# Side-chain changes in an antibody against a GIY-YIG domain protein

The starting design was an antibody Fv modelled against a bacterial GIY-YIG domain-containing protein, where it lay across a surface of helices, strands and loops.

Target sequence: MKQGYVYIMSNHSRSTLYIGVTSNLERRILEHKSSTGSKFTTHYHLTDLLYYEPVEGMENAIRREKQLKAWHREWKWTLINAENPDLKDLSVGWFTEKEIQEYSRNANGRSP

Starting design: VH: EVTLKESGPALVKPTQTLTLTCTFSGFSFSTGHNTVGWIRQPPGKALEWLANIENKDVKYYNPSLKNRLTISKDTSKNQVVLTMTNMDPVDTATYYCARIRFFPVVVWGQGTMVTVSS VL: DIQMTQSPSSLSASVGDRVTITCLASEDIDRHLAWYQQKPGKAPKLLIYAADRLESGVPSRFSGSGSGTDYTLTISSLQPEDFATYYCQQTKSDSLTFGGGTKVEIK

The predicted pose of the binder on its target:
Amino acid sequence: MKQGYVYIMSNHSRSTLYIGVTSNLERRILEHKSSTGSKFTTHYHLTDLLYYEPVEGMENAIRREKQLKAWHREWKWTLINAENPDLKDLSVGWFTEKEIQEYSRNANGRSP
Amino acid sequence: EVTLKESGPALVKPTQTLTLTCTFSGFSFSTGHNTVGWIRQPPGKALEWLANIENKDVKYYNPSLKNRLTISKDTSKNQVVLTMTNMDPVDTATYYCARIRFFPVVVWGQGTMVTVSS
Amino acid sequence: DIQMTQSPSSLSASVGDRVTITCLASEDIDRHLAWYQQKPGKAPKLLIYAADRLESGVPSRFSGSGSGTDYTLTISSLQPEDFATYYCQQTKSDSLTFGGGTKVEIK
């Protein structure tokens, strides 16, 4: 059974929220921090992790992601504030600057 | 510096339950996202992954051994515990604790040899 | 689970030889592949991660390559200290799996 994660990213000003789903949370957050994620998250500089939850099974995780995407913005903030009232980047300390820079070089040099 | 050390019995009788403890330093489940796991190696044989545990109590088990394995953590003590039921002589191996990262930078403990015999 | 098939299971070589070890994944692992060296009585030592990135302190005679399902570890000029068993490991899934190992012996 494949574990999934549903997560919420934001920019520094906290003006934009992005909801994603992944089977590998650390890799996905590293992609966001190294600007090698989706075009949307790169364009809006969505590097700060505000919330995540593990979900048993990727099918369930995808269903949860779709549910959260359909929520009113105010409900998304209520969810975040319940566990992260200071709106801190929960991923501070997950990666060194060297790790982020090396990942950026690898991604930029990769074939499709 | 990240270090991990395995502790537990060196000798276990067939049918008994093995309990192994991994005590680690240099990281904590309370201060970041981390994965700690167990891998074993029978003498002269290949490495076999057993189980992982992550933050928020996310657990993964080797499917062939799932019914015999339980993994848990004690965040305040920086410990991860593996139990394996119904031990058999074929389970004789060196058991490693390891920290697992995205850039599969695996930091291994030194390993502990567990012998299963009457 | 993603199965890793490693070949050969053993090989004999002389100092200075070029050695090639292959690892096949049962599905695309998108270069999430590591190579380890293990000497008797020791824990495995990481050589290569992300298919082709050398771990710090690993000699440049070691190299990794591959994509998709097919991966290769190459030792360009075998040294006496390289006689060991080598393992590949996929890191794409939560279920970590290892290849069966390749023992490199003195010819």
């Amino acid at each position: 059974m494949k574990q999934g994660y549903v997560y919420i990213m934001s920019n520094h000003s906290r003006s934009t929220l992005y909801i994603g789903v992944t089977s590998n949370l650390e890799r996905r957050i590293l992609e966001h921090k190294s600007s090698t994620g989706s075009k949307f998250t790169t364009h809006y500089h969505l590097t700060d992790l505000l919330y995540y939850e593990p979900v048993e099974g990727m099918e369930n995780a995808i269903r949860r992601e779709k549910q959260l995407k359909a929520w009113h913005r105010e409900w998304k903030w209520t969810l975040i504030n319940a566990e992260n009232p200071d709106l801190k980047d929960l991923s501070v300390g997950w990666f060194t600057e060297k790790e982020i820079q090396e990942y950026s070089r690898n991604a930029n040099g990769r074939s499709p | 510096e990240v270090t991990l050390k395995e502790s537990g019995p060196a000798l276990v009788k067939p049918t008994q339950t093995l309990t192994l403890t991994c005590t680690f330093s240099g990281f904590s489940f309370s201060t970041g996202h981390n994965t700690v796991g167990w891998i074993r190696q029978p003498p002269g044989k290949a490495l076999e992954w057993l189980a992982n545990i992550e933050n928020k109590d996310v657990k993964y088990y080797n499917p062939s051994l799932k019914n015999r394995l339980t993994i848990s953590k004690d965040t305040s003590k920086n410990q991860v515990v593996l139990t394996m039921t119904n031990m058999d002589p074929v389970d004789t191996a060196t058991y490693y604790c390891a920290r697992i990262r995205f850039f599969p930078v695996v930091v291994w403990g030194q390993g502990t040899m567990v012998t299963v015999s009457s | 689970d993603i199965q890793m098939t490693q070949s050969p299971s053993s090989l004999s070589a002389s100092v200075g030889d070029r050695v090639t070890i292959t690892c096949l994944a049962s599905e695309d692992i998108d270069r999430h592949l590591a190579w380890y060296q293990q000497k008797p009585g020791k824990a495995p030592k990481l050589l290569i991660y992300a298919a082709d990135r050398l771990e710090s302190g690993v000699p440049s005679r070691f190299s990794g390559s591959g994509s998709g399902t097919d991966y290769t570890l190459t030792i360009s000029s075998l040294q006496p200290e390289d006689f060991a068993t080598y393992y590949c490991q996929q890191t794409k899934s939560d279920s970590l799996t290892f290849g069966g190992g390749t023992k490199v012996e003195i010819k």

Residues are numbered sequentially along each chain. Heavy-chain CDR-H2 rested on the target's strand residues Q3, Y5, Y52 and P54, while CDR-H1 met target E26 and W94. CDR-H3 reached the helical residues R27, L30 and E99 of the target, and the light chain touched target R27 and the stretch from E102 to R110.

All structures and effects were computed rather than measured, by comparing predicted interfaces. Each design was built on, and judged against, the best one so far, called the template.

## 1. Heavy-chain R101I

The heavy-chain change R101I, in CDR-H3, was disfavored by the calculation. The arginine had formed a salt bridge with target E99 and a hydrogen bond to the backbone of target W94. An isoleucine side chain can supply neither, which probably explains the loss, although its own placement was uncertain.

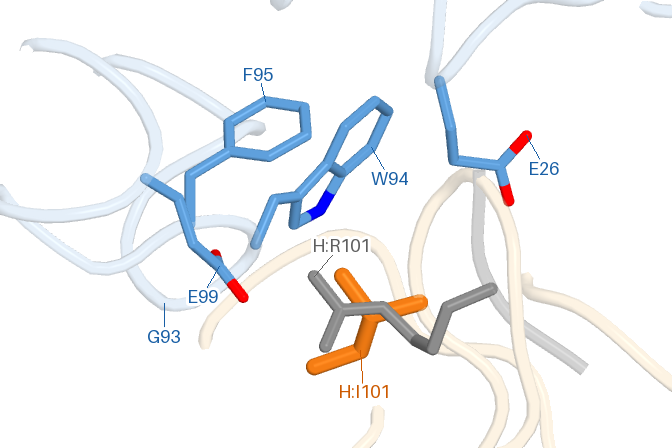
Heavy-chain R101I, with the old side chain in gray, the new one in orange and target residues, including W94 and E99, in blue. Dashes in these pictures mark polar contacts in a single prediction; only those that persist from model to model count as bonds in the text.

## 2. Heavy-chain P104R

Heavy-chain P104R, also in CDR-H3, gave a large predicted gain and became the template. The proline had made no consistent contact, whereas the arginine lay against target P112. Nearby, heavy-chain F102 also reached P112 and gained a hydrogen bond from its backbone to target E26, and light-chain R53 was no longer close to the like charge of target R105. Because proline restricts the backbone, its removal may have let the loop settle more closely.

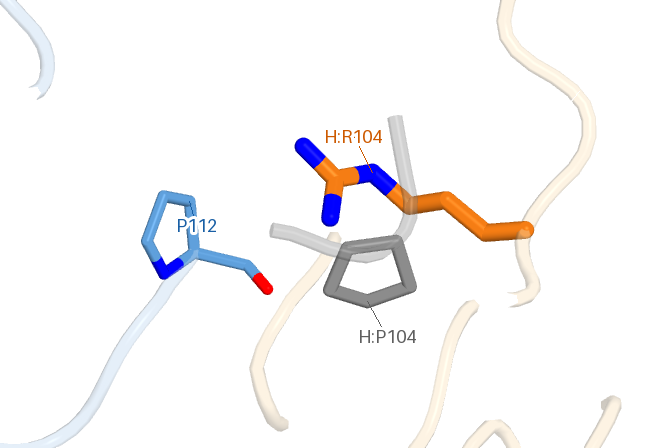
Heavy-chain P104R beside target P112.

## 3. Heavy-chain F102W

Heavy-chain F102W was predicted to weaken binding greatly. The phenylalanine had nestled among target E26, R27, L30, F95 and P112, with its backbone hydrogen-bonded to E26 and R27. The tryptophan could not be placed reliably, so it is only an inference that its larger ring system did not fit.

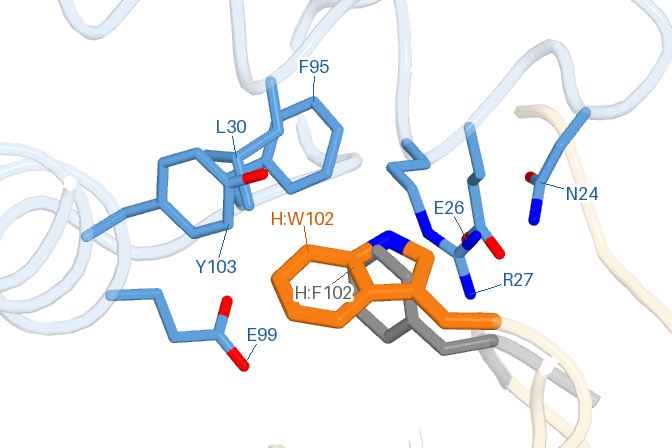
Heavy-chain F102W with target residues including E26, R27, L30 and F95.

## 4. Heavy-chain F102V

A smaller residue at the same site, heavy-chain F102V, produced a large predicted loss. Valine still touched target E26 and R27, but lost L30, F95, P112 and the backbone hydrogen bond to R27. New polar contacts elsewhere, including a salt bridge from heavy-chain R104 to target E99, did not compensate. Together with design 3, this suggested a hydrophobic site closely matched to phenylalanine.

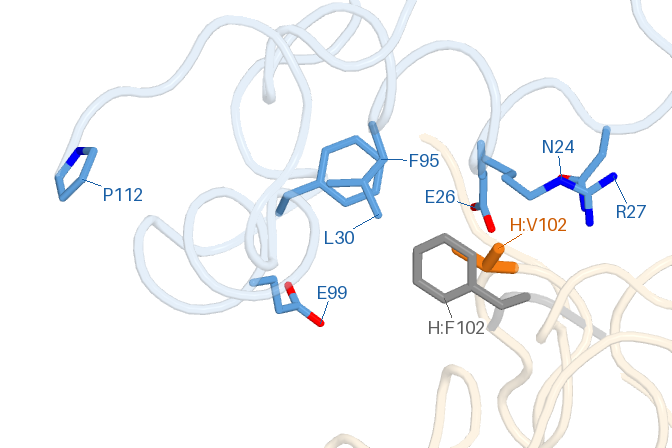
Heavy-chain F102V with target residues including L30, F95 and P112.

## 5. Heavy-chain K56I

In CDR-H2, heavy-chain K56I was strongly disfavored by the calculation. Isoleucine preserved the packing against target Y52 and P54, but gave up the salt bridge with target E83 and the hydrogen bond to the Y52 backbone. The value of the lysine therefore seemed to lie in its charged tip.

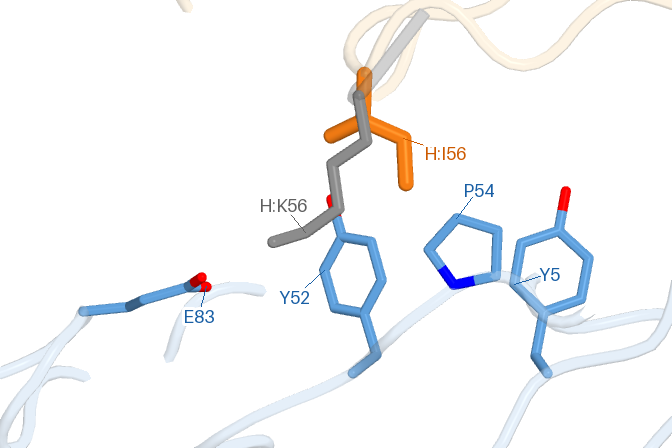
Heavy-chain K56I with target Y5, Y52, P54 and E83.

## 6. Heavy-chain F102L and R104F

Combining heavy-chain F102L and R104F led to a predicted loss. Leucine kept contact with target E26, R27 and L30 but not F95 or P112, and the new phenylalanine did not take over the arginine's contact with P112. Hydrogen bonds from heavy-chain K56 and Y60 to the target's strands also disappeared. Poorer packing was a plausible cause, but the cost could not be divided between the changes.

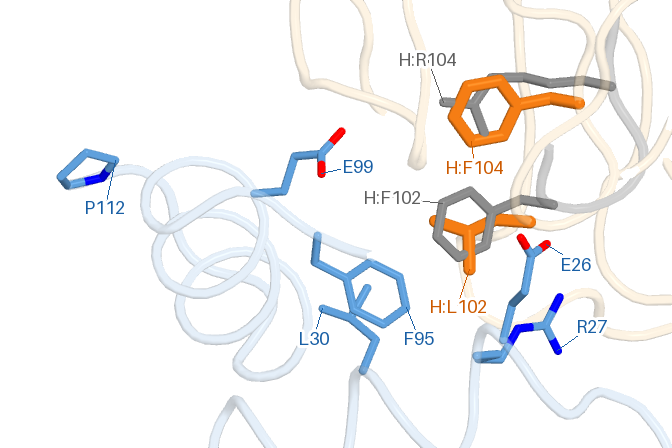
Heavy-chain F102L and R104F with target residues including L30, F95 and P112.

## 7. Light-chain R31G

Light-chain R31G, in CDR-L1, left predicted binding about the same, and the template was retained. The arginine had pressed against target R110, bringing positive charges together. Glycine removed that repulsion along with most of the contact, and the effects may have cancelled. Heavy-chain V58 also lost touch with target Y5.

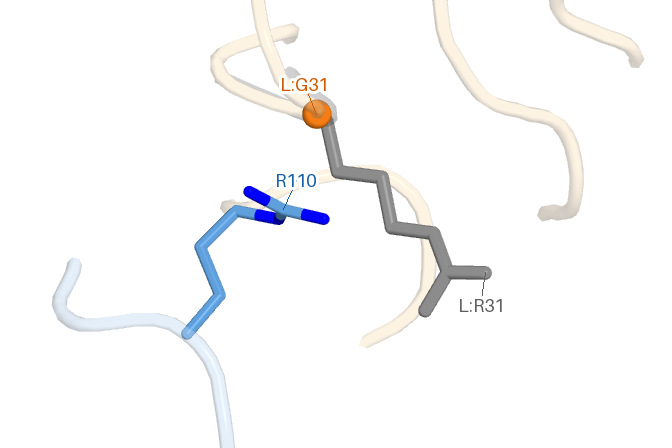
Light-chain R31G beside target R110.

## 8. Heavy-chain E54Y

Heavy-chain E54Y, in CDR-H2, brought a large predicted loss. The glutamate had been hydrogen-bonded to target Y5, and the model gave the replacement no dependable position. A bulky, rigid ring may have been hard to accommodate against the strand, though the contacts did not establish this.

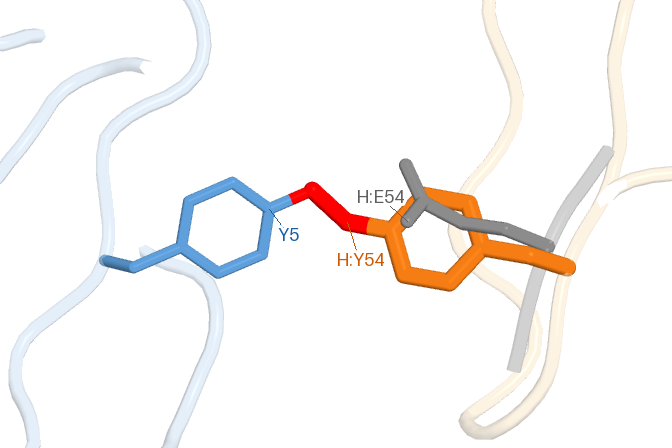
Heavy-chain E54Y next to target Y5.

## 9. Light-chain A50S and T91E

Light-chain A50S in CDR-L2 and T91E in CDR-L3 were together neutral in the calculation and were not kept. Serine lost the alanine's faint contact with target S111. Glutamate retained the backbone hydrogen bond to target R27 but not the one from the threonine side chain, and formed no salt bridge despite its complementary charge. Heavy-chain packing against target Y5 and P112 also diminished, with no evident net cost.

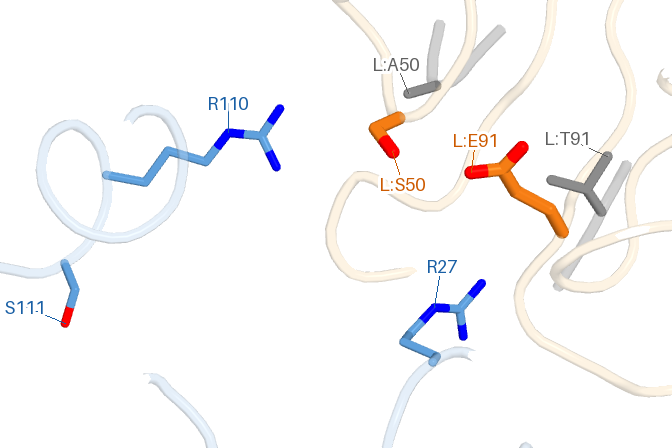
Light-chain T91E and A50S with target R27, R110 and S111.

## 10. Heavy-chain H33F

Heavy-chain H33F, in CDR-H1, was predicted to strengthen binding and was carried forward. Histidine had rested against target E26 and W94. Phenylalanine kept these neighbors and added target L25 and Y52, so a nonpolar ring probably suited this largely hydrophobic patch better. Light-chain R53 also gained a hydrogen bond to the backbone of target R110.

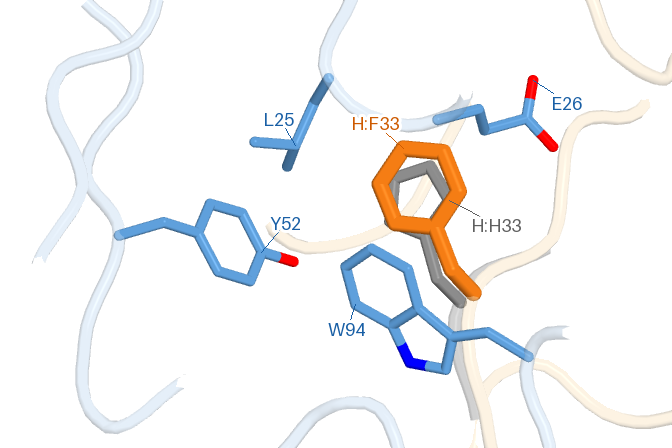
Heavy-chain H33F among target L25, E26, Y52 and W94.

## 11. Light-chain D94S

Light-chain D94S, in CDR-L3, made no appreciable difference to the prediction, so the template stood. The aspartate had been hydrogen-bonded to the backbone of target Q3, while serine found no lasting partner. Such a bond may be worth little when water can take its place.

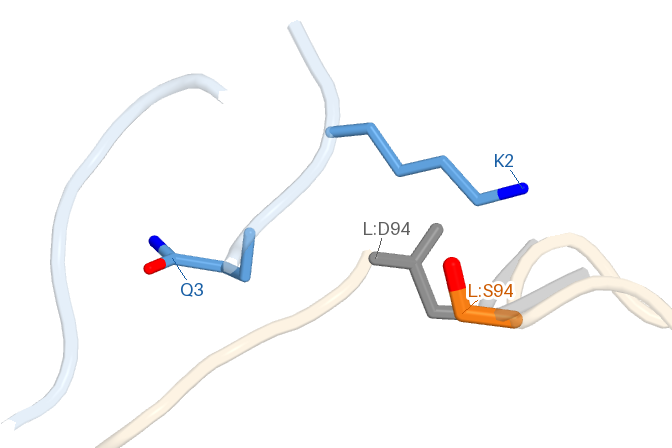
Light-chain D94S with target K2 and Q3.

## 12. Heavy-chain Y60I and light-chain H32D

The pairing of heavy-chain Y60I with light-chain H32D was favored by the calculation, and both entered the template. In CDR-L1, aspartate turned a simple contact with target R27 into a salt bridge. In CDR-H2, isoleucine stayed against target Q3 but lacked the tyrosine's hydrogen bond to target Y5.

The backbones of heavy-chain F102 and light-chain T91 lost their hydrogen bonds to target R27, and light-chain R53 lost its bond to target R110. The salt bridge was a plausible source of the gain, but neither change was tested alone.

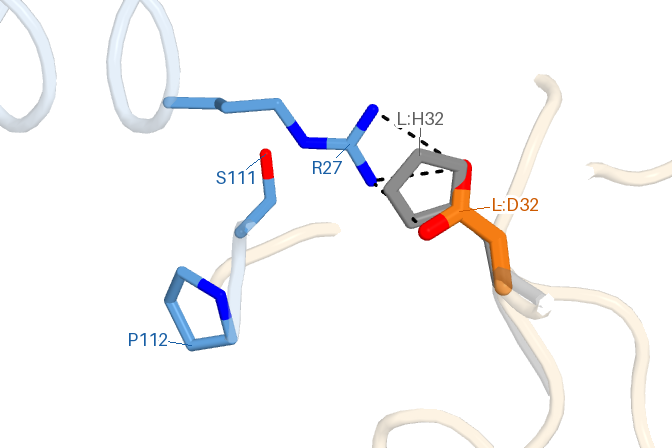
Light-chain H32D with target R27, S111 and P112.

## 13. Heavy-chain I60T

With heavy-chain I60T, predicted binding was essentially unchanged, and isoleucine stayed. The smaller, more polar threonine only grazed target Q3, which suggested that close packing there contributed little.

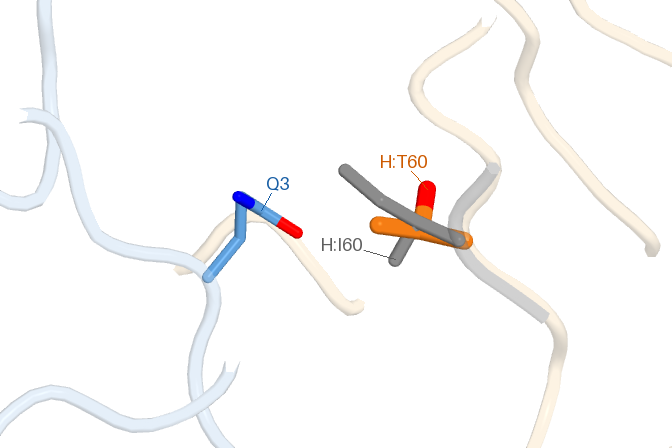
Heavy-chain I60T beside target Q3.

## 14. Light-chain R31Y

Light-chain R31Y yielded neither a predicted gain nor a loss and was set aside. Tyrosine lay against target R110 without the arginine's like charge. Light-chain A50 and R53 gained hydrogen bonds to R110, and A50 reached target P112. The contacts did not explain why these additions brought no benefit.

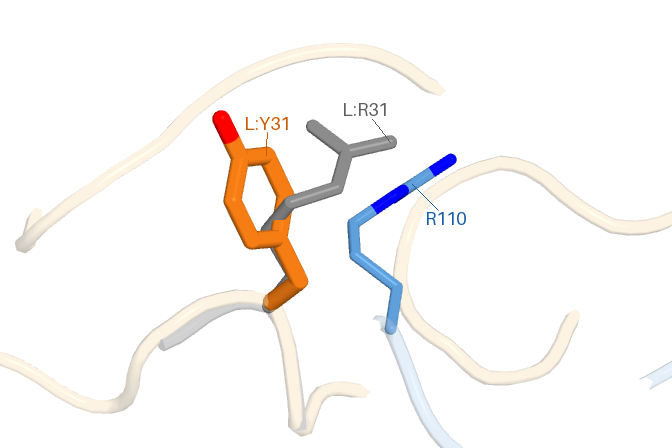
Light-chain R31Y next to target R110.

## 15. Heavy-chain E54L

Heavy-chain E54L came out level with the template in the calculation and was not adopted. Leucine merely brushed target Y5, so the glutamate's hydrogen bond appeared dispensable. The loss with tyrosine in design 8 was thus more likely a matter of size or shape.

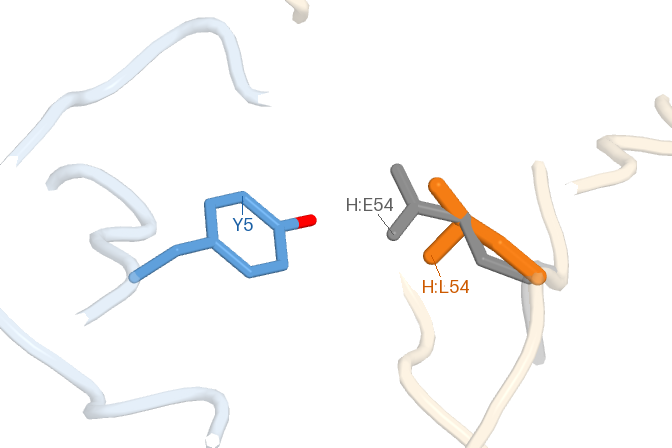
Heavy-chain E54L beside target Y5.

## 16. Light-chain K92L

Light-chain K92L, in CDR-L3, had no clear effect on predicted binding, and lysine remained. Neither residue engaged the target consistently, which probably explains why exchanging charge for hydrophobicity mattered so little.

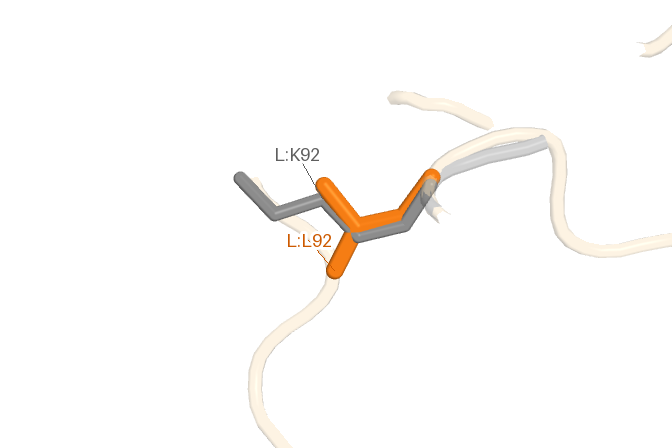
Light-chain K92L, with no target residue near enough to be drawn.

## 17. Light-chain R31E

The charge reversal light-chain R31E was neither favored nor disfavored by the calculation and was not retained. Glutamate ended the like-charge pairing with target R110 but made no stable contact of its own, while light-chain R53 came to rest on target N106. With glycine and tyrosine also neutral, the position appeared indifferent to its side chain.

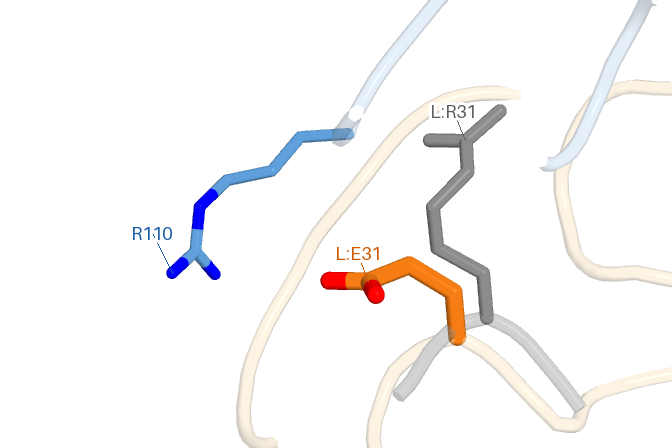
Light-chain R31E with target R110.

## 18. Heavy-chain R101Y

Heavy-chain R101Y was predicted to weaken binding sharply. Tyrosine touched target E99 and hydrogen-bonded to it, but the salt bridge and the bond to the target W94 backbone were gone. Heavy-chain F102 also lost its backbone bond to target E26, and new contacts around target R110 and S111 did not make up the difference. As with isoleucine, the arginine's charge and reach seemed hard to replace.

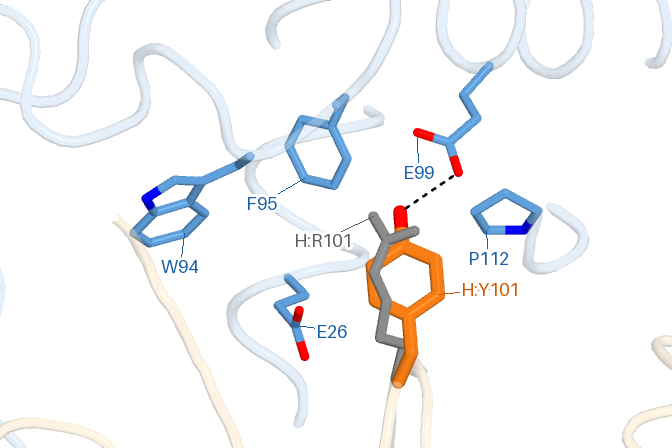
Heavy-chain R101Y with target residues including E26, W94 and E99.

## The final design and what the target wants

The best variant in the series was design 12, carrying heavy-chain H33F, Y60I and P104R with light-chain H32D. The calculation strongly favored it over the start, and its interface was predicted with confidence.

Final design: VH: EVTLKESGPALVKPTQTLTLTCTFSGFSFSTGFNTVGWIRQPPGKALEWLANIENKDVKIYNPSLKNRLTISKDTSKNQVVLTMTNMDPVDTATYYCARIRFFRVVVWGQGTMVTVSS VL: DIQMTQSPSSLSASVGDRVTITCLASEDIDRDLAWYQQKPGKAPKLLIYAADRLESGVPSRFSGSGSGTDYTLTISSLQPEDFATYYCQQTKSDSLTFGGGTKVEIK

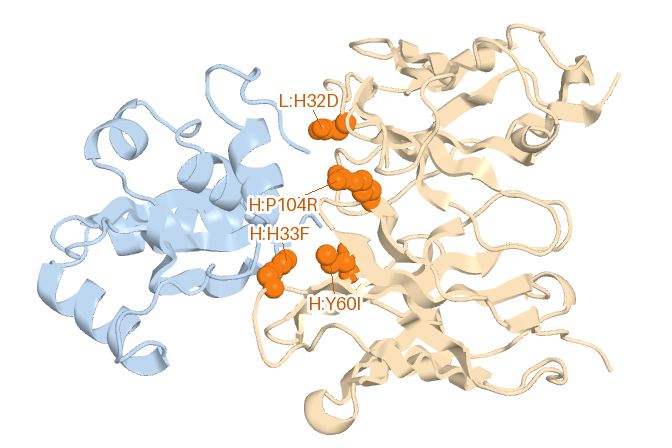
The whole final complex, with the target in pale blue, the binder in pale orange and the side chains that differ from the start as orange spheres.

The predictions favor an interface carried mainly by the heavy chain. Phenylalanine suits heavy-chain position 102, against target L30 and F95, and position 33, against target L25, Y52 and W94. Long, positive side chains suit heavy-chain positions 56 and 101, where lysine and arginine pair with target E83 and E99, respectively, and also bond to the target backbone. Arginine is strongly preferred to proline at heavy-chain position 104. Light-chain D32, facing target R27, is favored in combination with heavy-chain I60.

Light-chain positions 31, 92 and 94 tolerated the changes tried, without predicted benefit. The changes to avoid, according to the predictions, lie in the heavy chain: removing the positive charge at 56 or 101, placing a ring as bulky as tyrosine at 54, and making the side chain at 102 larger or smaller than phenylalanine.